A tryptophan on one of the target's helices lies among the small and charged residues of the site considered here, offering a broad ring to any side chain that can rest against it. The target is a DUF4268 domain-containing protein from Actinomycetes, or possibly one domain of it, and the binder is a nanobody.

Target sequence: MKACSEREYFAFVAERPLMFGIRCLSDLESFLIGYDEHALRHGGPGLDGWRDWLVARRGKDCNHGWTGQVRHLALPEGWASWDITAEQEARVSKLLFTLLDEFLAETEADERDEKAGPR

Starting nanobody: QVQLVESGGGLVQAGGSLRLSCAASGFTFSRALSAWYRQAPGKEREWVAAIFYRDGLKKYADSVKGRFTISRDNAKNTVYLQMNSLKPEDTAVYYCYVIKNGLYWGQGTQVTVSA

The two are predicted to dock like this:
Amino acid sequence: MKACSEREYFAFVAERPLMFGIRCLSDLESFLIGYDEHALRHGGPGLDGWRDWLVARRGKDCNHGWTGQVRHLALPEGWASWDITAEQEARVSKLLFTLLDEFLAETEADERDEKAGPR
Amino acid sequence: QVQLVESGGGLVQAGGSLRLSCAASGFTFSRALSAWYRQAPGKEREWVAAIFYRDGLKKYADSVKGRFTISRDNAKNTVYLQMNSLKPEDTAVYYCYVIKNGLYWGQGTQVTVSA
Repeated sequence: MKACSEREYFAFVAERPLMFGIRCLSDLESFLIGYDEHALRHGGPGLDGWRDWLVARRGKDCNHGWTGQVRHLALPEGWASWDITAEQEARVSKLLFTLLDEFLAETEADERDEKAGPR
Repeated sequence: QVQLVESGGGLVQAGGSLRLSCAASGFTFSRALSAWYRQAPGKEREWVAAIFYRDGLKKYADSVKGRFTISRDNAKNTVYLQMNSLKPEDTAVYYCYVIKNGLYWGQGTQVTVSA
């Protein structure tokens, strides 16, 4: 098993989405939900705090989960339905990867925080 | 282990000021997203303010903009919320919240603003 940071992993996913079965925004959202659910089952942080981080970055909250928070950030003109245009999907997906990298960079543990964890 | 301890709450008259503190152990605020949330009786917990580690950006909920200021003192490993021009609507339990390889909440400090 190769050792890479989560930021390195998601940078690779962003460059090669088709390798991960990601063809559209809904595939990307499902991929990240699955990643987070797996982490929850194994005691890892996964995307703990991601929604709250997006709300803080946005400076406003609403009744949506993180998928809606990213849409609000990417689509300042608004979005009338979850079924958005291909151009809008591209903007959401691009911003999502950018924000995800920023989130992980800000919240990722350093060696001193988690040295004694089990493998 | 991470511990967050809030202090500085209390009873104050409308128009008054309070300064909340959140002292951390087990990590440094300079490498974490820090935020304040509040919960009034019978209401859902709501986001109030945040300070971002990497760019130092500060964000505020519309209801507190211009009255509240979040700040960080890295030497004391403490995050502050300066609350000015307090209103009865600001009455709530205030919680320190940190995102750093997991989620951490303080125990809360009561703020009561009397008319």

Structures and changes in binding alike come from computation, not from measurement. Numbering runs sequentially along each chain and follows no antibody scheme.

The tryptophan is target W53. At the start, binder L33 (CDR1), F52 (CDR2) and I99 (CDR3) all touch it, while the framework's W47 lies against target V55, A56 and G59. Around them, the binder meets acidic residues such as D48, D52, E106 and D110. Each variant is built on and compared with the template, the best design so far, and all mutations are in the binder.

Here's the takeaway for F52H/D55N: predicted binding deteriorates sharply. In the template, these CDR2 residues do different jobs: F52 nestles among target W53, A56, R57 and E106, and D55 forms a salt bridge with R57. The variant has no reliable placement. A more polar ring and a lost charge could each be responsible.

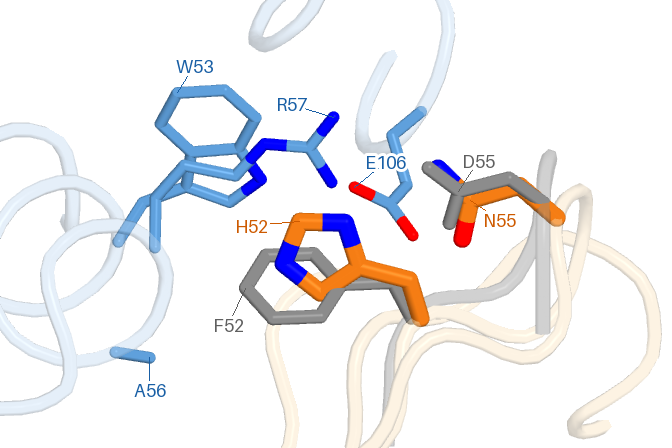
F52H/D55N overlaid on the earlier pose near target W53, A56, R57 and E106, with old side chains gray, new ones orange and target residues blue. Dashes in these pictures mark polar contacts in a single prediction; the text goes by what most predictions agree on, which may be fewer bonds.

All told, the N101F variant is predicted to bind more weakly. In CDR3, N101 touches target A109 and makes a backbone-to-backbone hydrogen bond with T107. Phenylalanine keeps A109 and reaches P45 but loses that bond, apparently a poor trade.

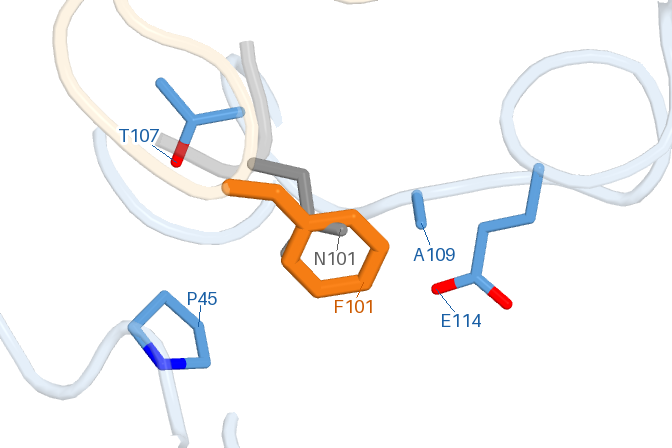
N101F beside target P45, T107 and A109.

The modelled interaction between the target and the R31K variant is essentially unaffected. In CDR1, R31 forms a salt bridge with target D110, whereas lysine only grazes E106. That bridge seems dispensable.

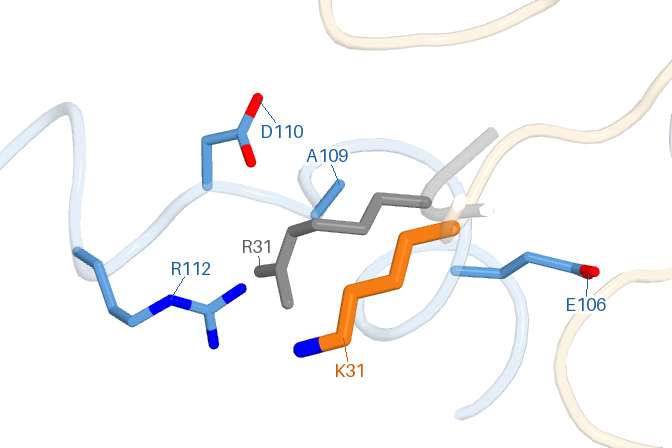
R31K with target E106, A109, D110 and R112.

Y53P, in CDR2, is probably a neutral change by prediction. The tyrosine rests on target E106 and hydrogen-bonds to it through the backbone. Proline keeps the contact without the bond, suggesting that neither the ring nor this bond is essential.

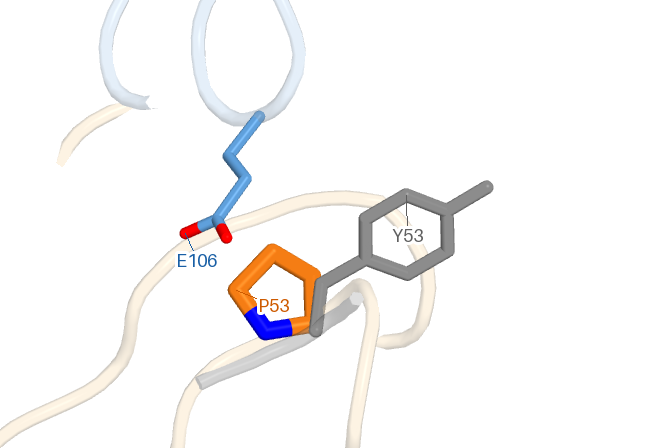
Y53P next to target E106.

For D55M/Y97D, the takeaway is that predicted binding falls steeply. No dependable pose emerges. Methionine cannot replace the salt bridge to target R57, and CDR3's Y97, which touches and hydrogen-bonds to target D52, becomes an acid that could repel it. The two effects cannot be separated.

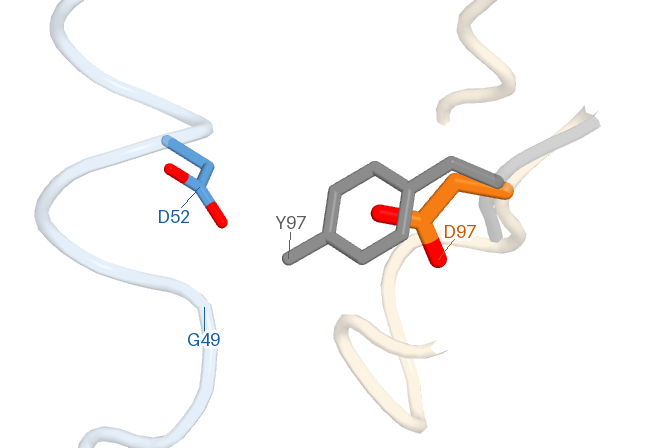
Y97D overlaid on the earlier pose near target G49 and D52.

All told, the L33T/F52S variant is expected to bind far more weakly. Both original side chains lie against target W53, and both replacements are smaller and polar. The binder finds no convincing position, plausibly because so much nonpolar surface is gone.

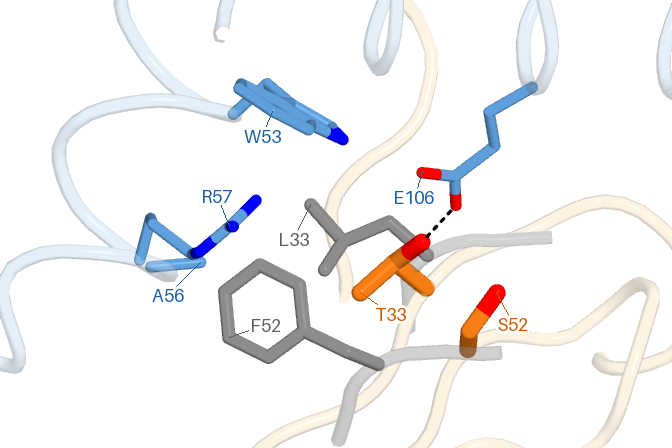
L33T/F52S with target W53, A56, R57 and E106.

With N101G, the predicted interaction benefits. Glycine gives up the contact with target A109 but keeps the backbone bond to T107. Read alongside N101F, this suggests that the main chain matters most here, and glycine may let it settle more easily. This variant becomes the template.

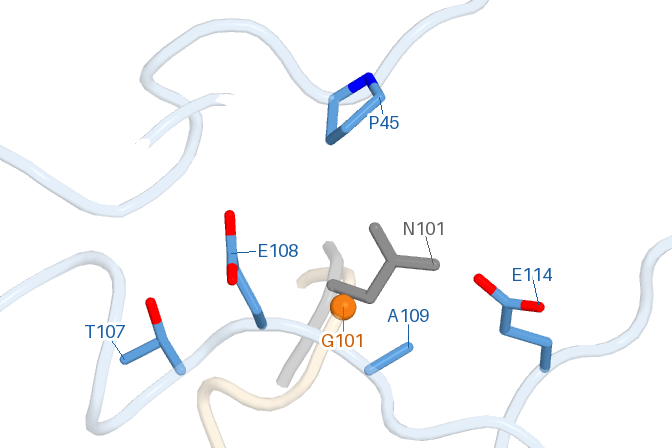
N101G near target T107, E108 and A109.

G26E/G102R is, by prediction, probably a better binder. Position 26 in CDR1 makes no lasting target contact before or after. In CDR3, R102 reaches where glycine did not, hydrogen-bonding to the backbone of target G43 and leaning on P45. Framework Y37 also engages target D52, although Y97's hydrogen bond and D55's salt bridge drop out. The contacts point toward the arginine, but this pair cannot establish that. Both mutations are carried forward.

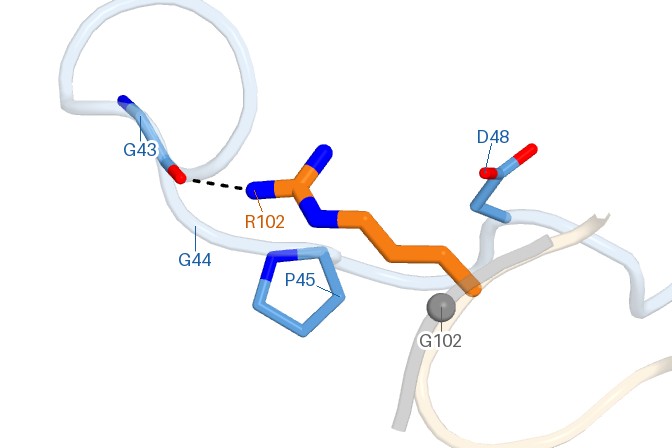
G102R beside target G43, G44, P45 and D48.

The takeaway for Y53R/L103S is that predicted binding holds steady. Arginine preserves the backbone bond to target E106. In CDR3, serine keeps the leucine's backbone bond to target D48 and adds a side-chain bond, but no longer touches G49. Gains and losses may cancel, and the template stays.

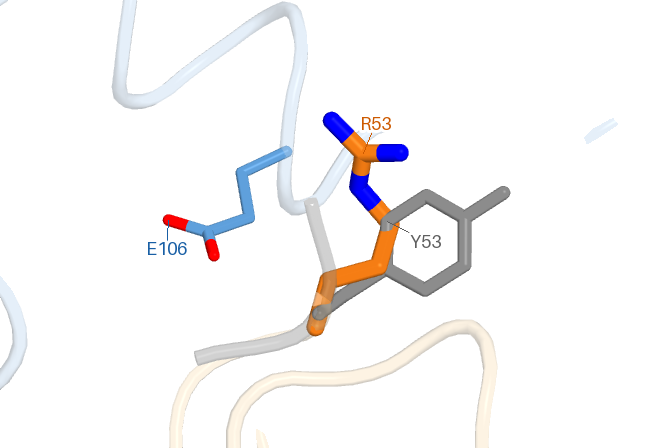
Y53R next to target E106.

All told, the L33I/L103Q variant binds far more weakly in the model. Isoleucine still meets target W53 but exchanges A56 for E106, while binder F52 loses touch with E106. Glutamine adds a hydrogen bond to target D48. Branching near the backbone at 33 may disturb the packing, but the contacts do not clearly explain so large a drop.

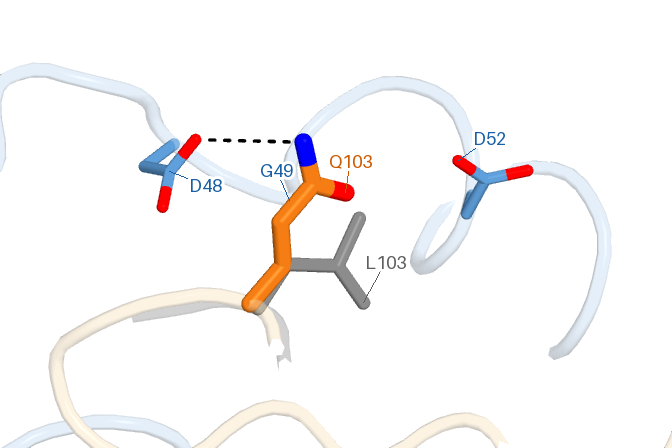
L103Q with target D48, G49 and D52.

The predicted interaction between the target and the L33F variant is about the same. Phenylalanine keeps the leucine's contacts with target W53 and A56 and extends to E106, while binder K59 leaves target G59. The ring evidently fits, but it is not adopted on its own.

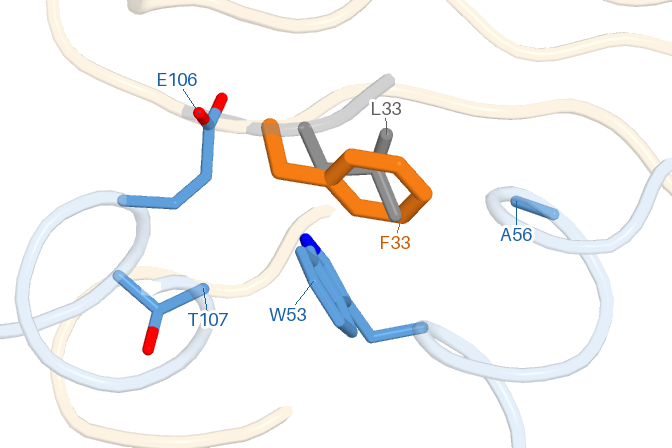
L33F with target W53, A56, E106 and T107.

R102G is probably a worse binder, going by the prediction. The contacts with target G43 and P45 vanish, as does Y37's hold on target D52, and restored salt bridges at binder R31 and D55 do not compensate. Because E26 remains, this reversal isolates the arginine and supports crediting it with the earlier gain.

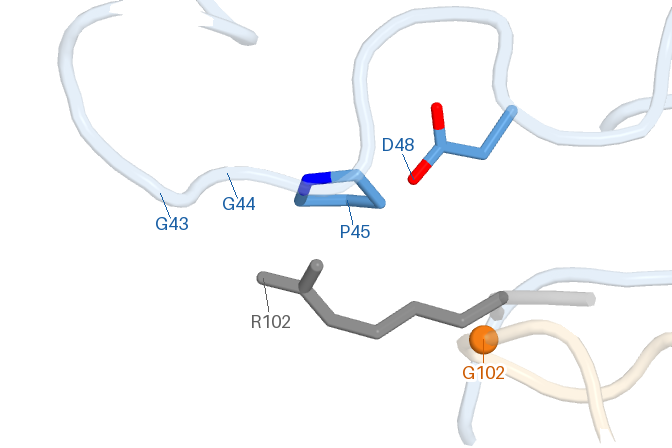
R102G near target G43, G44, P45 and D48.

Here's the takeaway for L33F/L103S: predicted binding improves. F33 covers target W53 and A56 as leucine did, and S103 adds a side-chain hydrogen bond to target D48. Binder D55 and Y97 also recover their bonds to target R57 and D52. Since L33F alone is neutral, serine appears to help in this setting, though it brought no net gain beside Y53R. Both mutations enter the template.

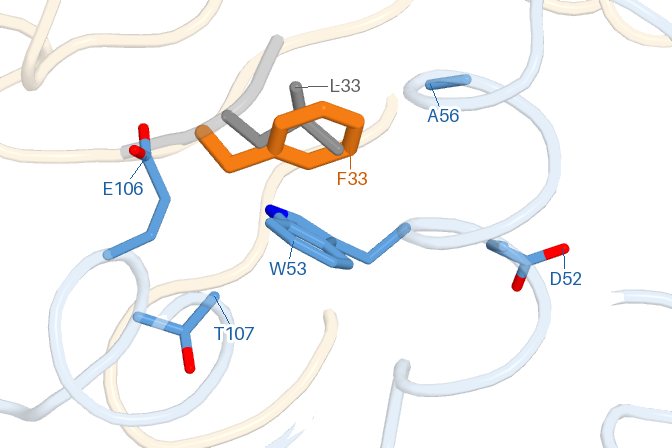
L33F with target D52, W53, A56, E106 and T107.

All told, the F33L/G101N variant is computed to bind more weakly. Leucine keeps target W53 but loses A56. Asparagine retains the backbone bond to T107 and regains A109, while neighboring K100 loses a salt bridge with target D110. The result agrees with the earlier preference for glycine, although either reversal could contribute.

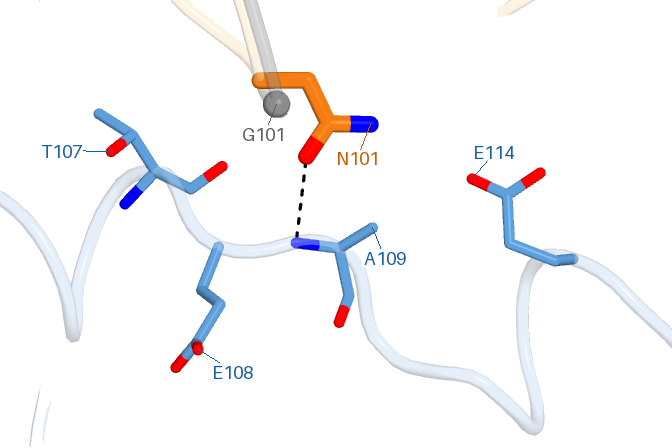
G101N near target T107, E108 and A109.

With F33L/F52Y, the modelled interaction suffers badly. Both phenylalanines contact target W53 and A56 in the template, and the variant cannot be placed with any certainty. Leucine at 33 has been tolerated before, so suspicion falls on the tyrosine, whose hydroxyl may not fit, but that mutation is not tested alone.

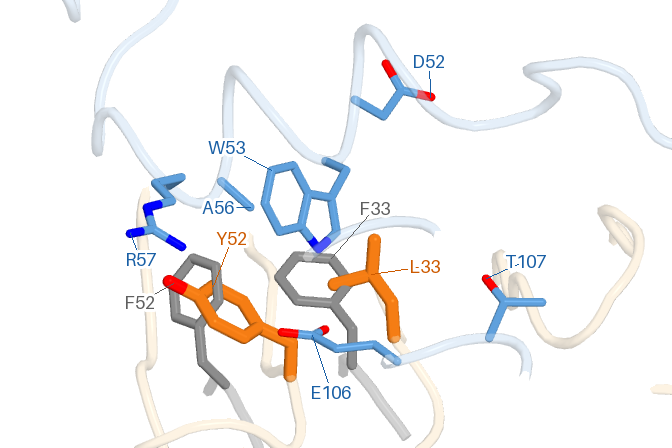
F33L/F52Y with target W53, A56, R57 and E106.

F52T/Y53L is probably a much worse binder, the prediction says. Each new side chain merely brushes target E106, and position 52 no longer reaches W53, A56 or R57. Position 53 has accepted both proline and arginine, so the missing phenylalanine is the likelier cause.

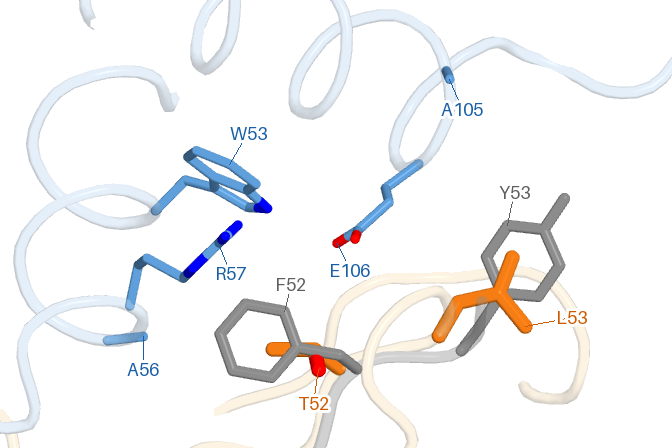
F52T/Y53L with target W53, A56, R57 and E106.

For T28M/F52G, the takeaway is that expected binding deteriorates greatly. Position 28 in CDR1 stays clear of the target with either residue. G52 retains only a faint contact with target E106, and binder R54 and D55 lose their bonds to E106 and R57. The ring at 52 seems to help hold the surrounding loop against the target.

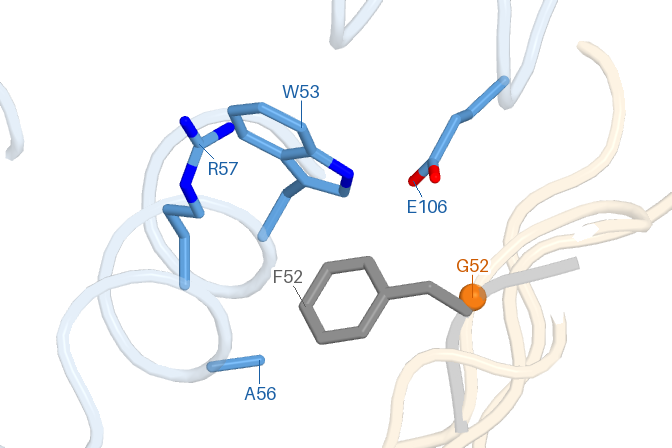
F52G with target W53, A56, R57 and E106.

The best design overall carries G26E/L33F/N101G/G102R/L103S. It is predicted to bind far better than the starting nanobody, and its interface is modelled with confidence.

Final nanobody: QVQLVESGGGLVQAGGSLRLSCAASEFTFSRAFSAWYRQAPGKEREWVAAIFYRDGLKKYADSVKGRFTISRDNAKNTVYLQMNSLKPEDTAVYYCYVIKGRSYWGQGTQVTVSA

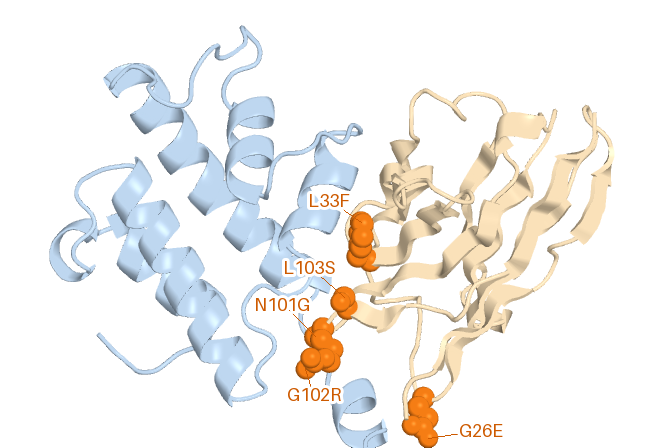
The whole final complex, with the target pale blue, the binder pale orange and side chains that differ from the start as orange spheres.

The predictions favor nonpolar cover over target W53 and A56. Binder position 52 appears to need phenylalanine: every variant replacing it fares far worse, though each carries a second mutation. Position 33 accepts leucine or phenylalanine, with phenylalanine in the best combination, and W47 lies alongside.

Around this core, the predictions favor polar partners and a close backbone fit. Y37 and Y97 hydrogen-bond to target D52, D55 pairs with target R57, and glycine at 101 keeps the main-chain bond to T107. Position 102 prefers arginine to glycine, reaching G43 and P45 at first and resting on D48 in the final model, while serine at 103 hydrogen-bonds to D48. Positions 31 and 53 look forgiving. The things to avoid are a small or more polar residue at 52, bulk at 101, and the pairs D55M/Y97D and L33I/L103Q.